# Problems in Binder Design: a Rieske-like [2Fe-2S] Domain

The target is a Rieske-like [2Fe-2S] domain-containing protein from Paenibacillus.

Target sequence: MGVIKGRMKEQQVPVNVSEVIKAKAYPVGDERDFYSLIGRMVTLQNREIGVFRTSDGGLFALDNVRINPEGIRLTEGIVSGHTVYDPSDDWKVDLETGDVTREASNITKVPAYRVHIMKSKLYIVLA

Binder, starting design: SLEEKTKEKRKVLKDFLKQIKQMAEAGKSHEEIQAQIDKGEKFLEEVKKLVKAQKKLEKEKKQ

Modelled complex:
Amino acid sequence: MGVIKGRMKEQQVPVNVSEVIKAKAYPVGDERDFYSLIGRMVTLQNREIGVFRTSDGGLFALDNVRINPEGIRLTEGIVSGHTVYDPSDDWKVDLETGDVTREASNITKVPAYRVHIMKSKLYIVLA
Amino acid sequence: SLEEKTKEKRKVLKDFLKQIKQMAEAGKSHEEIQAQIDKGEKFLEEVKKLVKAQKKLEKEKKQ
């Protein structure tokens, strides 16, 4: 899926290019350091952001929250398909949409961030 | 039982993930970490098959 390799919104879509140019993209390292199966946390502007790689090579960024307040953060979950799963089978989160599947949950969606890969570097767009 | 097998495999998977994260923190090579990721992905597929079978059995019991 082209959208999972860190989307660049300029040139390919008739959108407001100046909004894309104004977006602040933060470098988070070599994209090779983000493996499938496991999540990895990065801290940007005092935000904990989870980075997840799917087995088909896609990269996704979500707020690194706890769905269950007494449980683990998303980055401690298991990535399979385009989903990150609670190892104890309590919740799962769709990496593309941020949609949460959990019984009796106050949290139904996790904020997602756009990612870009440029010259093998991963960037996360805040705001 | 199927439920017991699934629970046991989930525990093994959790330990496996912890090991991979520890390897990354210790600065192991990309090749070493990727090899363990590949093993974990194969093991995960087996766990998914067990979970699916367990859910099917539970659905049949509710009929």

Every structure, contact and change in binding described here is a computational prediction, not a laboratory measurement.

## Variant 1: E41->L

Problem. The starting design is the first incumbent. Its E41, on the second helix, hydrogen-bonds to the target's S36 and lies against the target's L37. The edit swaps this acid for leucine, which is greasy and uncharged. Is the predicted binding tighter or looser after E41->L?

Solution. Looser, by prediction, so the incumbent stays. L41 still rests on the target's L37, but the hydrogen bond to S36 is gone. Elsewhere, binder H30 loses its contacts with the target's D33, while R10 gains a hydrogen bond to the backbone of P87. A likely reason is that leucine cannot replace the polar link to S36.

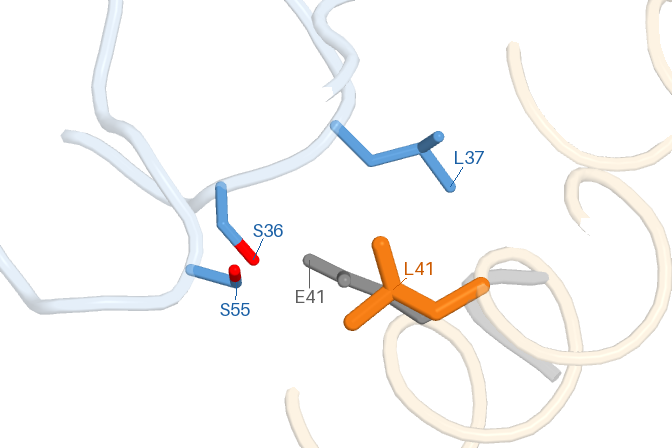
Close-up of E41->L, with the old side chain in gray, the new one in orange and the target's S36, L37 and S55 in blue. Each close-up shows one of several predicted models, with close polar atoms joined by dashes; some don't hold up in repeat predictions, and the text doesn't count them.

## Variant 2: I37->Q

Problem. I37, on the binder's second helix, touches four target residues in a row: Y35, S36, L37 and I38. The edit puts a polar glutamine there. Relative to the incumbent, is the I37->Q variant predicted to be a tighter or a looser binder of the target?

Solution. Much looser, by prediction; the incumbent stays. The model no longer settles on a trustworthy placement for the binder, so there are no new contacts to read. Glutamine is close to isoleucine in size but polar, which probably suits this largely greasy patch poorly.

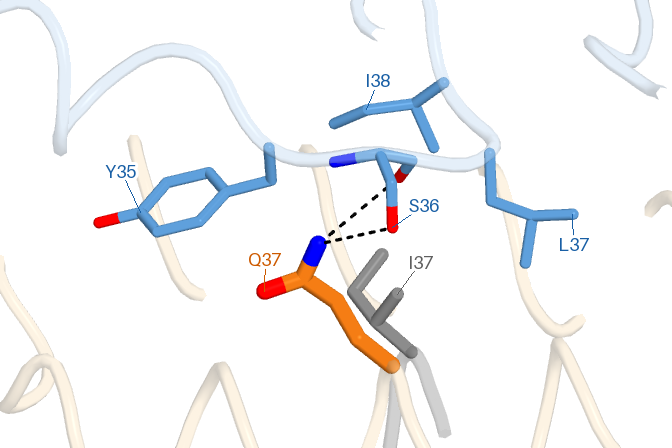
Close-up of I37->Q with the target's Y35, S36, L37 and I38.

## Variant 3: G40->L

Problem. G40, on the second helix, has no side chain and only grazes the target's L37. The edit adds a bulky, greasy one. Sort G40->L into one of three bins: predicted stronger binder, weaker binder, or no change.

Solution. Weaker binder, by prediction, and the incumbent stays. L40 does gain a contact with the target's L37, but the whole binder shifts. L17 loses its hold on the target's L37 and I78, and H30 moves off D33, while R10 pairs with D86 and L13 reaches P87. The added bulk probably forces the shift, and the new contacts do not seem to repay it.

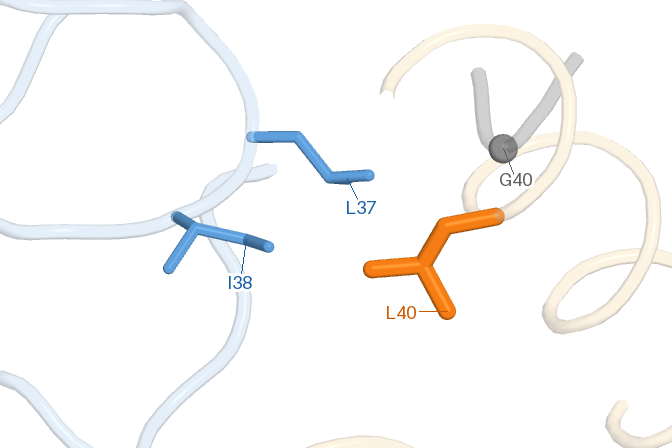
Close-up of G40->L with the target's L37 and I38.

## Variant 4: E41->R

Problem. This edit returns to E41, which still hydrogen-bonds to the target's S36 and touches L37. Arginine is longer and reverses the charge. Going by predicted binding, would you keep the E41->R variant or drop it?

Solution. Drop it; predicted binding suffers badly. The binder's position becomes uncertain, so arginine's own contacts cannot be read. Leucine here cost less, which hints that arginine's size or positive charge does harm beyond the loss of the acid. The two cannot be separated from this variant.

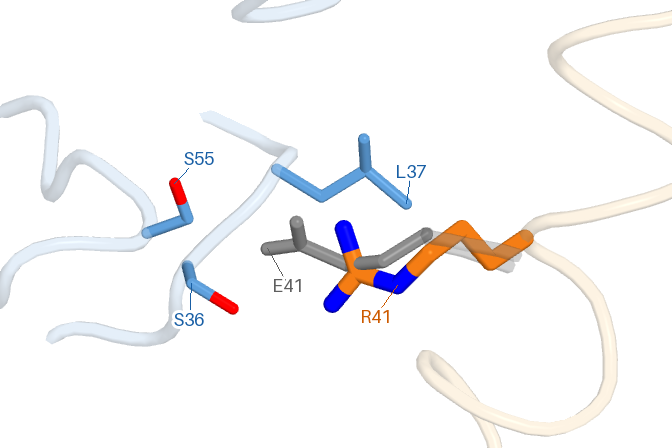
Close-up of E41->R with the target's S36, L37 and S55.

## Variant 5: K21->R

Problem. K21, on the first helix, lies against the target's I38 and hydrogen-bonds to the backbone of G39 and T75. The edit keeps the positive charge but offers a larger head with more hydrogen-bonding groups. After K21->R, how well is this binder predicted to bind?

Solution. Probably better than before. K21->R is carried forward, and the new incumbent has R21. The arginine keeps I38, adds contact with the target's E76, and hydrogen-bonds to the backbone of T75, E76 and G77. Nearby, H30 trades D33 for R32, L44 gains L37, and I20 loses I38. Arginine's extra hydrogen-bonding capacity is the likely source of the gain.

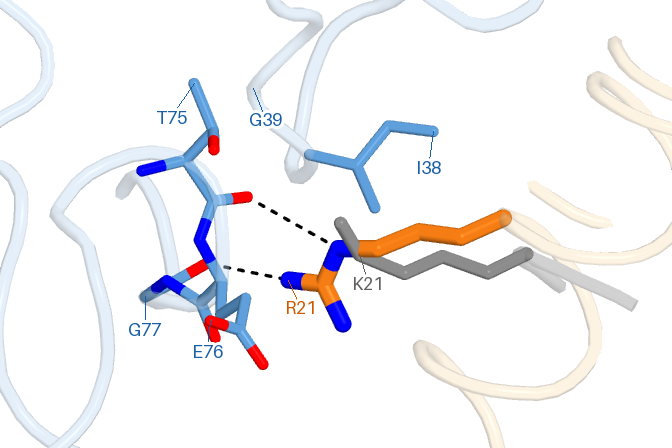
Close-up of K21->R with the target's I38, G39, T75, E76 and G77.

## Variant 6: G40->R

Problem. G40 still only brushes the target's L37. This edit gives it a long, charged side chain. If we introduced G40->R, should we expect the predicted binding to improve?

Solution. No, expect a steep decline; the incumbent stays. The model cannot place this variant with any assurance, so its contacts go unread. Leucine at the same position was also predicted to weaken binding. Together the two suggest that there is little room for a side chain here, and arginine's charge may add to the trouble.

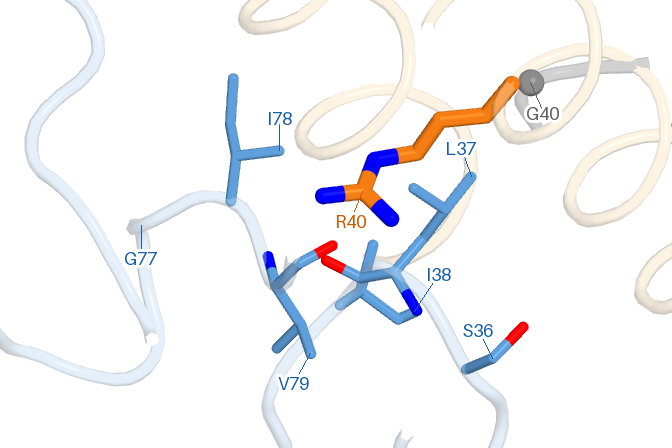
G40->R laid onto the earlier design's pose, with the target's S36, L37, I38, G77, I78 and V79.

## Variant 7: R10->D

Problem. R10, on the first helix, forms a salt bridge with the target's D89. The edit replaces it with a short acid, giving up that pairing. Is the predicted binding tighter or looser after R10->D?

Solution. Neither, really, by prediction; the incumbent stays. D10 hydrogen-bonds to the target's Y85 and touches P87, and K14 now pairs with D86. K11 also reaches P87 and S88. Against that, R21 loses its hydrogen bond to the backbone of E76, H30 loses one to the backbone of R32, and L44 leaves L37. Gains and losses plausibly cancel.

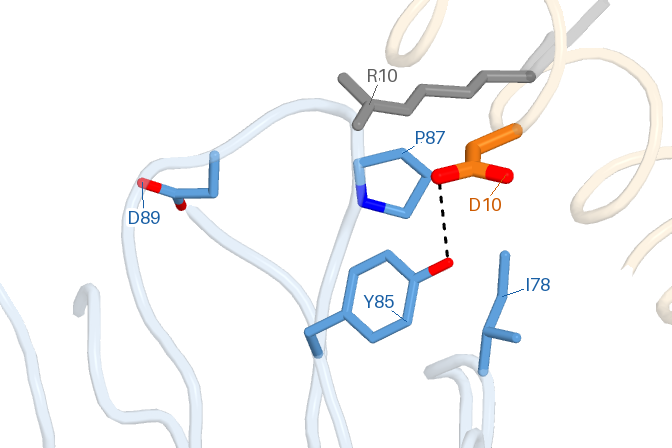
Close-up of R10->D with the target's I78, Y85, P87 and D89.

## Variant 8: L13->G

Problem. L13, on the first helix, sits against the target's I78, greasy on greasy. The edit removes the side chain altogether. Relative to the incumbent, is the L13->G variant predicted to be a tighter or a looser binder of the target?

Solution. Looser, by prediction, and the incumbent stays. The binder takes up a different pose, in which G13 merely skims the target's S88. Glycine has nothing to offer I78, so a lost greasy anchor is the probable cause.

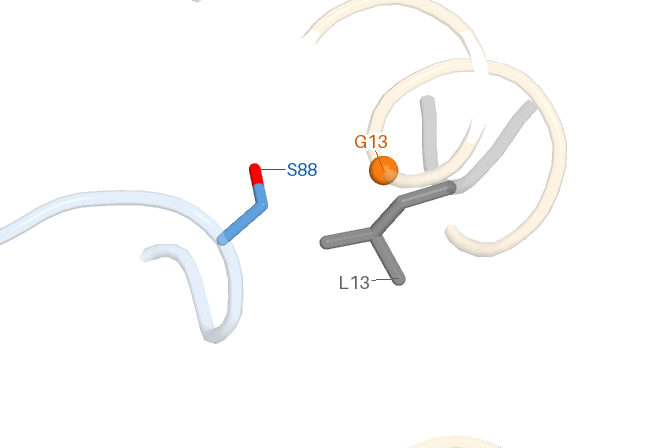
L13->G with the old binder laid onto the new pose, showing the target's S88.

## Variant 9: L13->I

Problem. L13 again, still against the target's I78. Isoleucine has the same number of atoms and is just as greasy, but it branches closer to the backbone. Sort L13->I into one of three bins: predicted stronger binder, weaker binder, or no change.

Solution. Weaker binder, by prediction; the incumbent stays. I13 still touches I78, so the local contact survives. The listed losses lie elsewhere: H30's hydrogen bond to the backbone of R32, and L44's contact with L37. Greasiness alone is evidently not enough here, and the side chain's shape may matter.

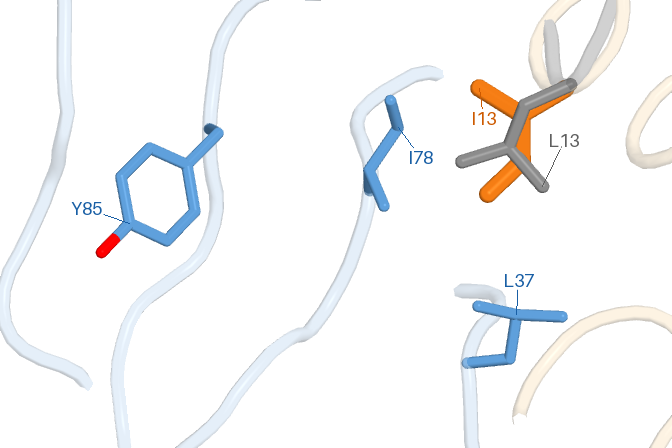
Close-up of L13->I with the target's L37, I78 and Y85.

## Variant 10: R21->Y

Problem. The incumbent's R21 touches the target's I38 and E76 and hydrogen-bonds to the backbone of T75, E76 and G77. Tyrosine is aromatic and uncharged, with a single hydroxyl. Going by predicted binding, would you keep the R21->Y variant or drop it?

Solution. Drop it; predicted binding suffers badly. Y21 keeps I38 and the bond to the backbone of T75, but loses E76 and G77. H30 also loses its hydrogen bonds to R32, and L17 leaves I38, despite small gains by R10, I20 and L44. One hydroxyl probably cannot do the work of arginine's several hydrogen-bonding groups.

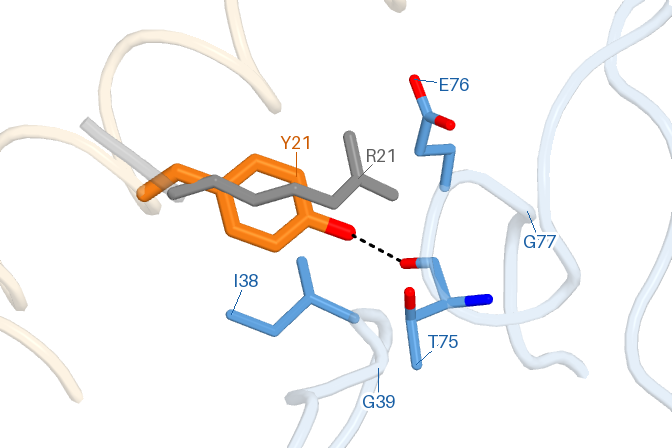
Close-up of R21->Y with the target's I38, G39, T75, E76 and G77.

## Variant 11: L17->A

Problem. L17, on the first helix, touches the target's L37, I38 and I78. The edit trims it to a small methyl group. After L17->A, how well is this binder predicted to bind?

Solution. Probably about as well as before, so the incumbent stays. A17 only just meets I38 and I78. H30 loses its hydrogen bonds to R32, and R10 gives up D89 for P87. Meanwhile K14 pairs with D86 and hydrogen-bonds to S88. The new polar contacts may offset the lost greasy ones.

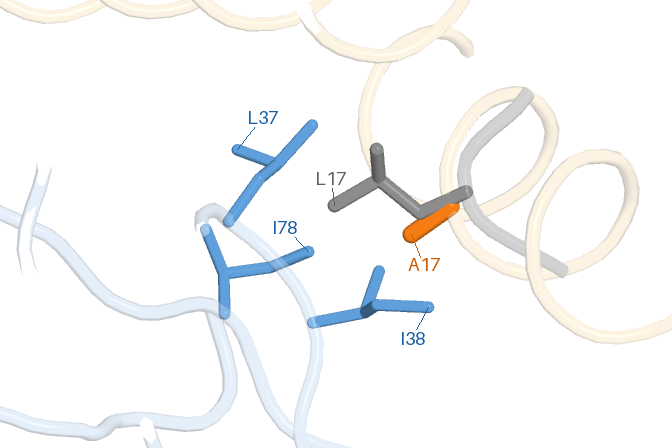
Close-up of L17->A with the target's L37, I38 and I78.

## Variant 12: R10->E

Problem. The incumbent still has R10, in its salt bridge with the target's D89. This edit also installs an acid, one carbon longer than aspartate. If we introduced R10->E, should we expect the predicted binding to improve?

Solution. Yes, improvement expected. R10->E is carried forward, joining R21 in the new incumbent. E10 hydrogen-bonds to the target's Y85 and touches P87, while K14 pairs with D86. Aspartate made similar contacts here, but with losses elsewhere that glutamate avoids. The extra length may be what helps.

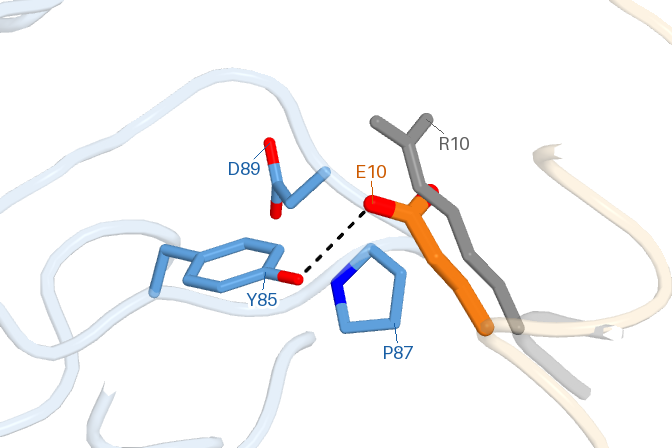
Close-up of R10->E with the target's Y85, P87 and D89.

## Variant 13: I33->N

Problem. I33, on the second helix, lies against the target's Y35. The edit puts a polar asparagine there. Is the predicted binding tighter or looser after I33->N?

Solution. Much looser, by prediction; the incumbent stays. The predicted placement loses its certainty, and no contacts can be read from it. Asparagine is smaller and polar, so it probably makes a poor partner for the ring of Y35.

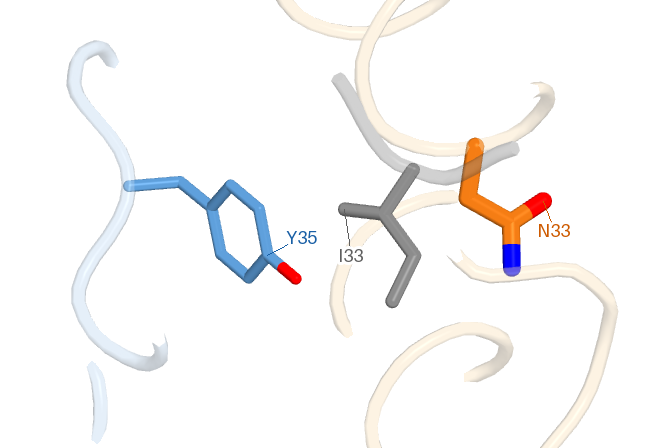
I33->N laid onto the earlier design's pose, with the target's Y35.

## Variant 14: A26->I

Problem. A26, near the end of the first helix, has no lasting contact with the target. The edit makes it larger and greasier. Relative to the incumbent, is the A26->I variant predicted to be a tighter or a looser binder of the target?

Solution. Neither; predicted affinity matches the incumbent, which stays. I26 finds no lasting target contact either. A side chain that meets nothing has little to change.

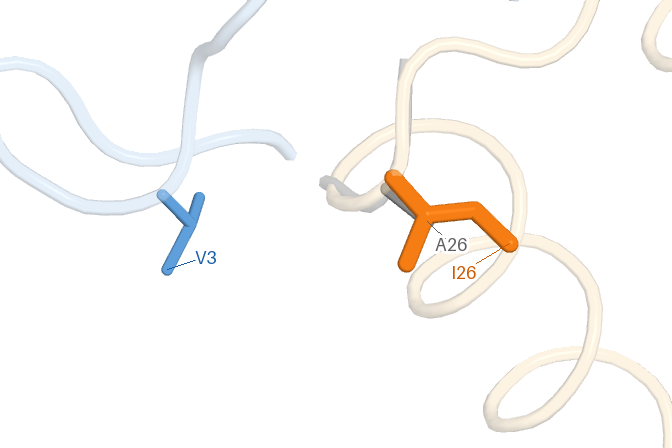
Close-up of A26->I with the target's V3.

## Variant 15: K48->N

Problem. K48, on the second helix, only skims the target's S80 and G81 in the incumbent. Asparagine is shorter and uncharged. Sort K48->N into one of three bins: predicted stronger binder, weaker binder, or no change.

Solution. No change, by prediction, and the incumbent stays. N48 does gain a hydrogen bond to the target's S80. A single polar contact here seems to add little.

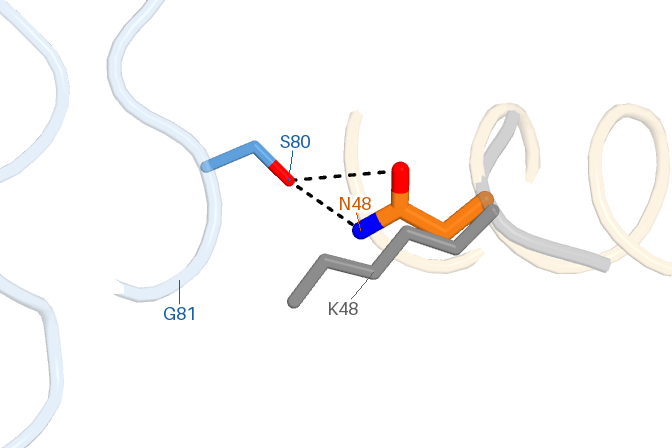
Close-up of K48->N with the target's S80 and G81.

## Variant 16: L17->W

Problem. L17 touches the target's L37, I38 and I78. Tryptophan is far larger and aromatic. Going by predicted binding, would you keep the L17->W variant or drop it?

Solution. Drop it; predicted binding suffers badly. Yet W17 keeps all three contacts and adds a hydrogen bond to the backbone of L37. I20 gains I38 and H30 gains D33, with only L44's contact with L37 lost. The contacts do not explain so large a drop; the strain of fitting a bulky ring is one possibility.

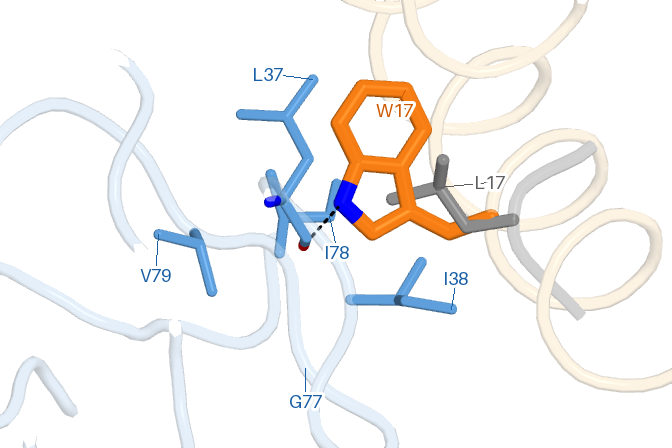
Close-up of L17->W with the target's L37, I38, G77, I78 and V79.

## Variant 17: I33->L

Problem. I33 lies against the target's Y35. Leucine is equally greasy, with its branch one carbon further out. After I33->L, how well is this binder predicted to bind?

Solution. Probably about as well as before, so the incumbent stays. L33 makes the same contact with Y35. Compared with asparagine's steep predicted loss, this suggests that greasiness matters more here than exact shape.

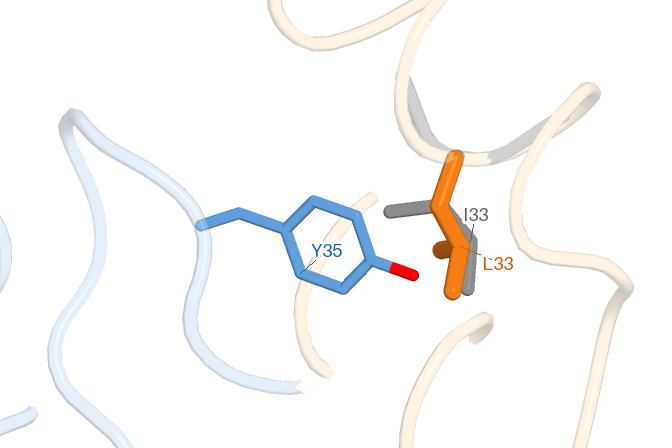
Close-up of I33->L with the target's Y35.

## The Best Design

The overall best is the incumbent carrying K21->R and R10->E, predicted to bind far better than the starting design, with a confident interface.

Final design: SLEEKTKEKEKVLKDFLKQIRQMAEAGKSHEEIQAQIDKGEKFLEEVKKLVKAQKKLEKEKKQ

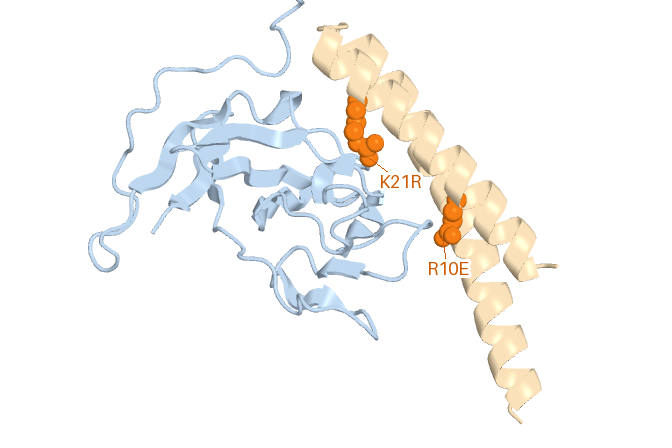
The whole final complex, with the target in pale blue, the binder in pale orange and the side chains that differ from the start as orange spheres.

## What This Target Wants from a Binder

The predictions favor a greasy core flanked by well-placed polar groups. On the second helix, position 37 favors isoleucine over polar glutamine against the target's Y35 to I38 stretch, and position 33 accepts isoleucine or leucine against Y35, but not asparagine. On the first helix, position 13 favors leucine specifically; even isoleucine is predicted to cost binding. Position 17 tolerates alanine as well as leucine, but not tryptophan.

Around that core, position 21 favors arginine, which reaches the backbone of T75, E76 and G77. Position 10 favors glutamate near Y85 and P87, with aspartate no better than the original arginine. Position 41 favors keeping its glutamate, which bonds to S36.

What to avoid is bulk at position 40, where glycine outdoes both leucine and arginine, and polar side chains in the greasy core. Positions 26 and 48 appear to matter little, at least for the single edit tried at each. Contacts alone are an imperfect guide: tryptophan at 17 gains one and is still predicted to bind far worse.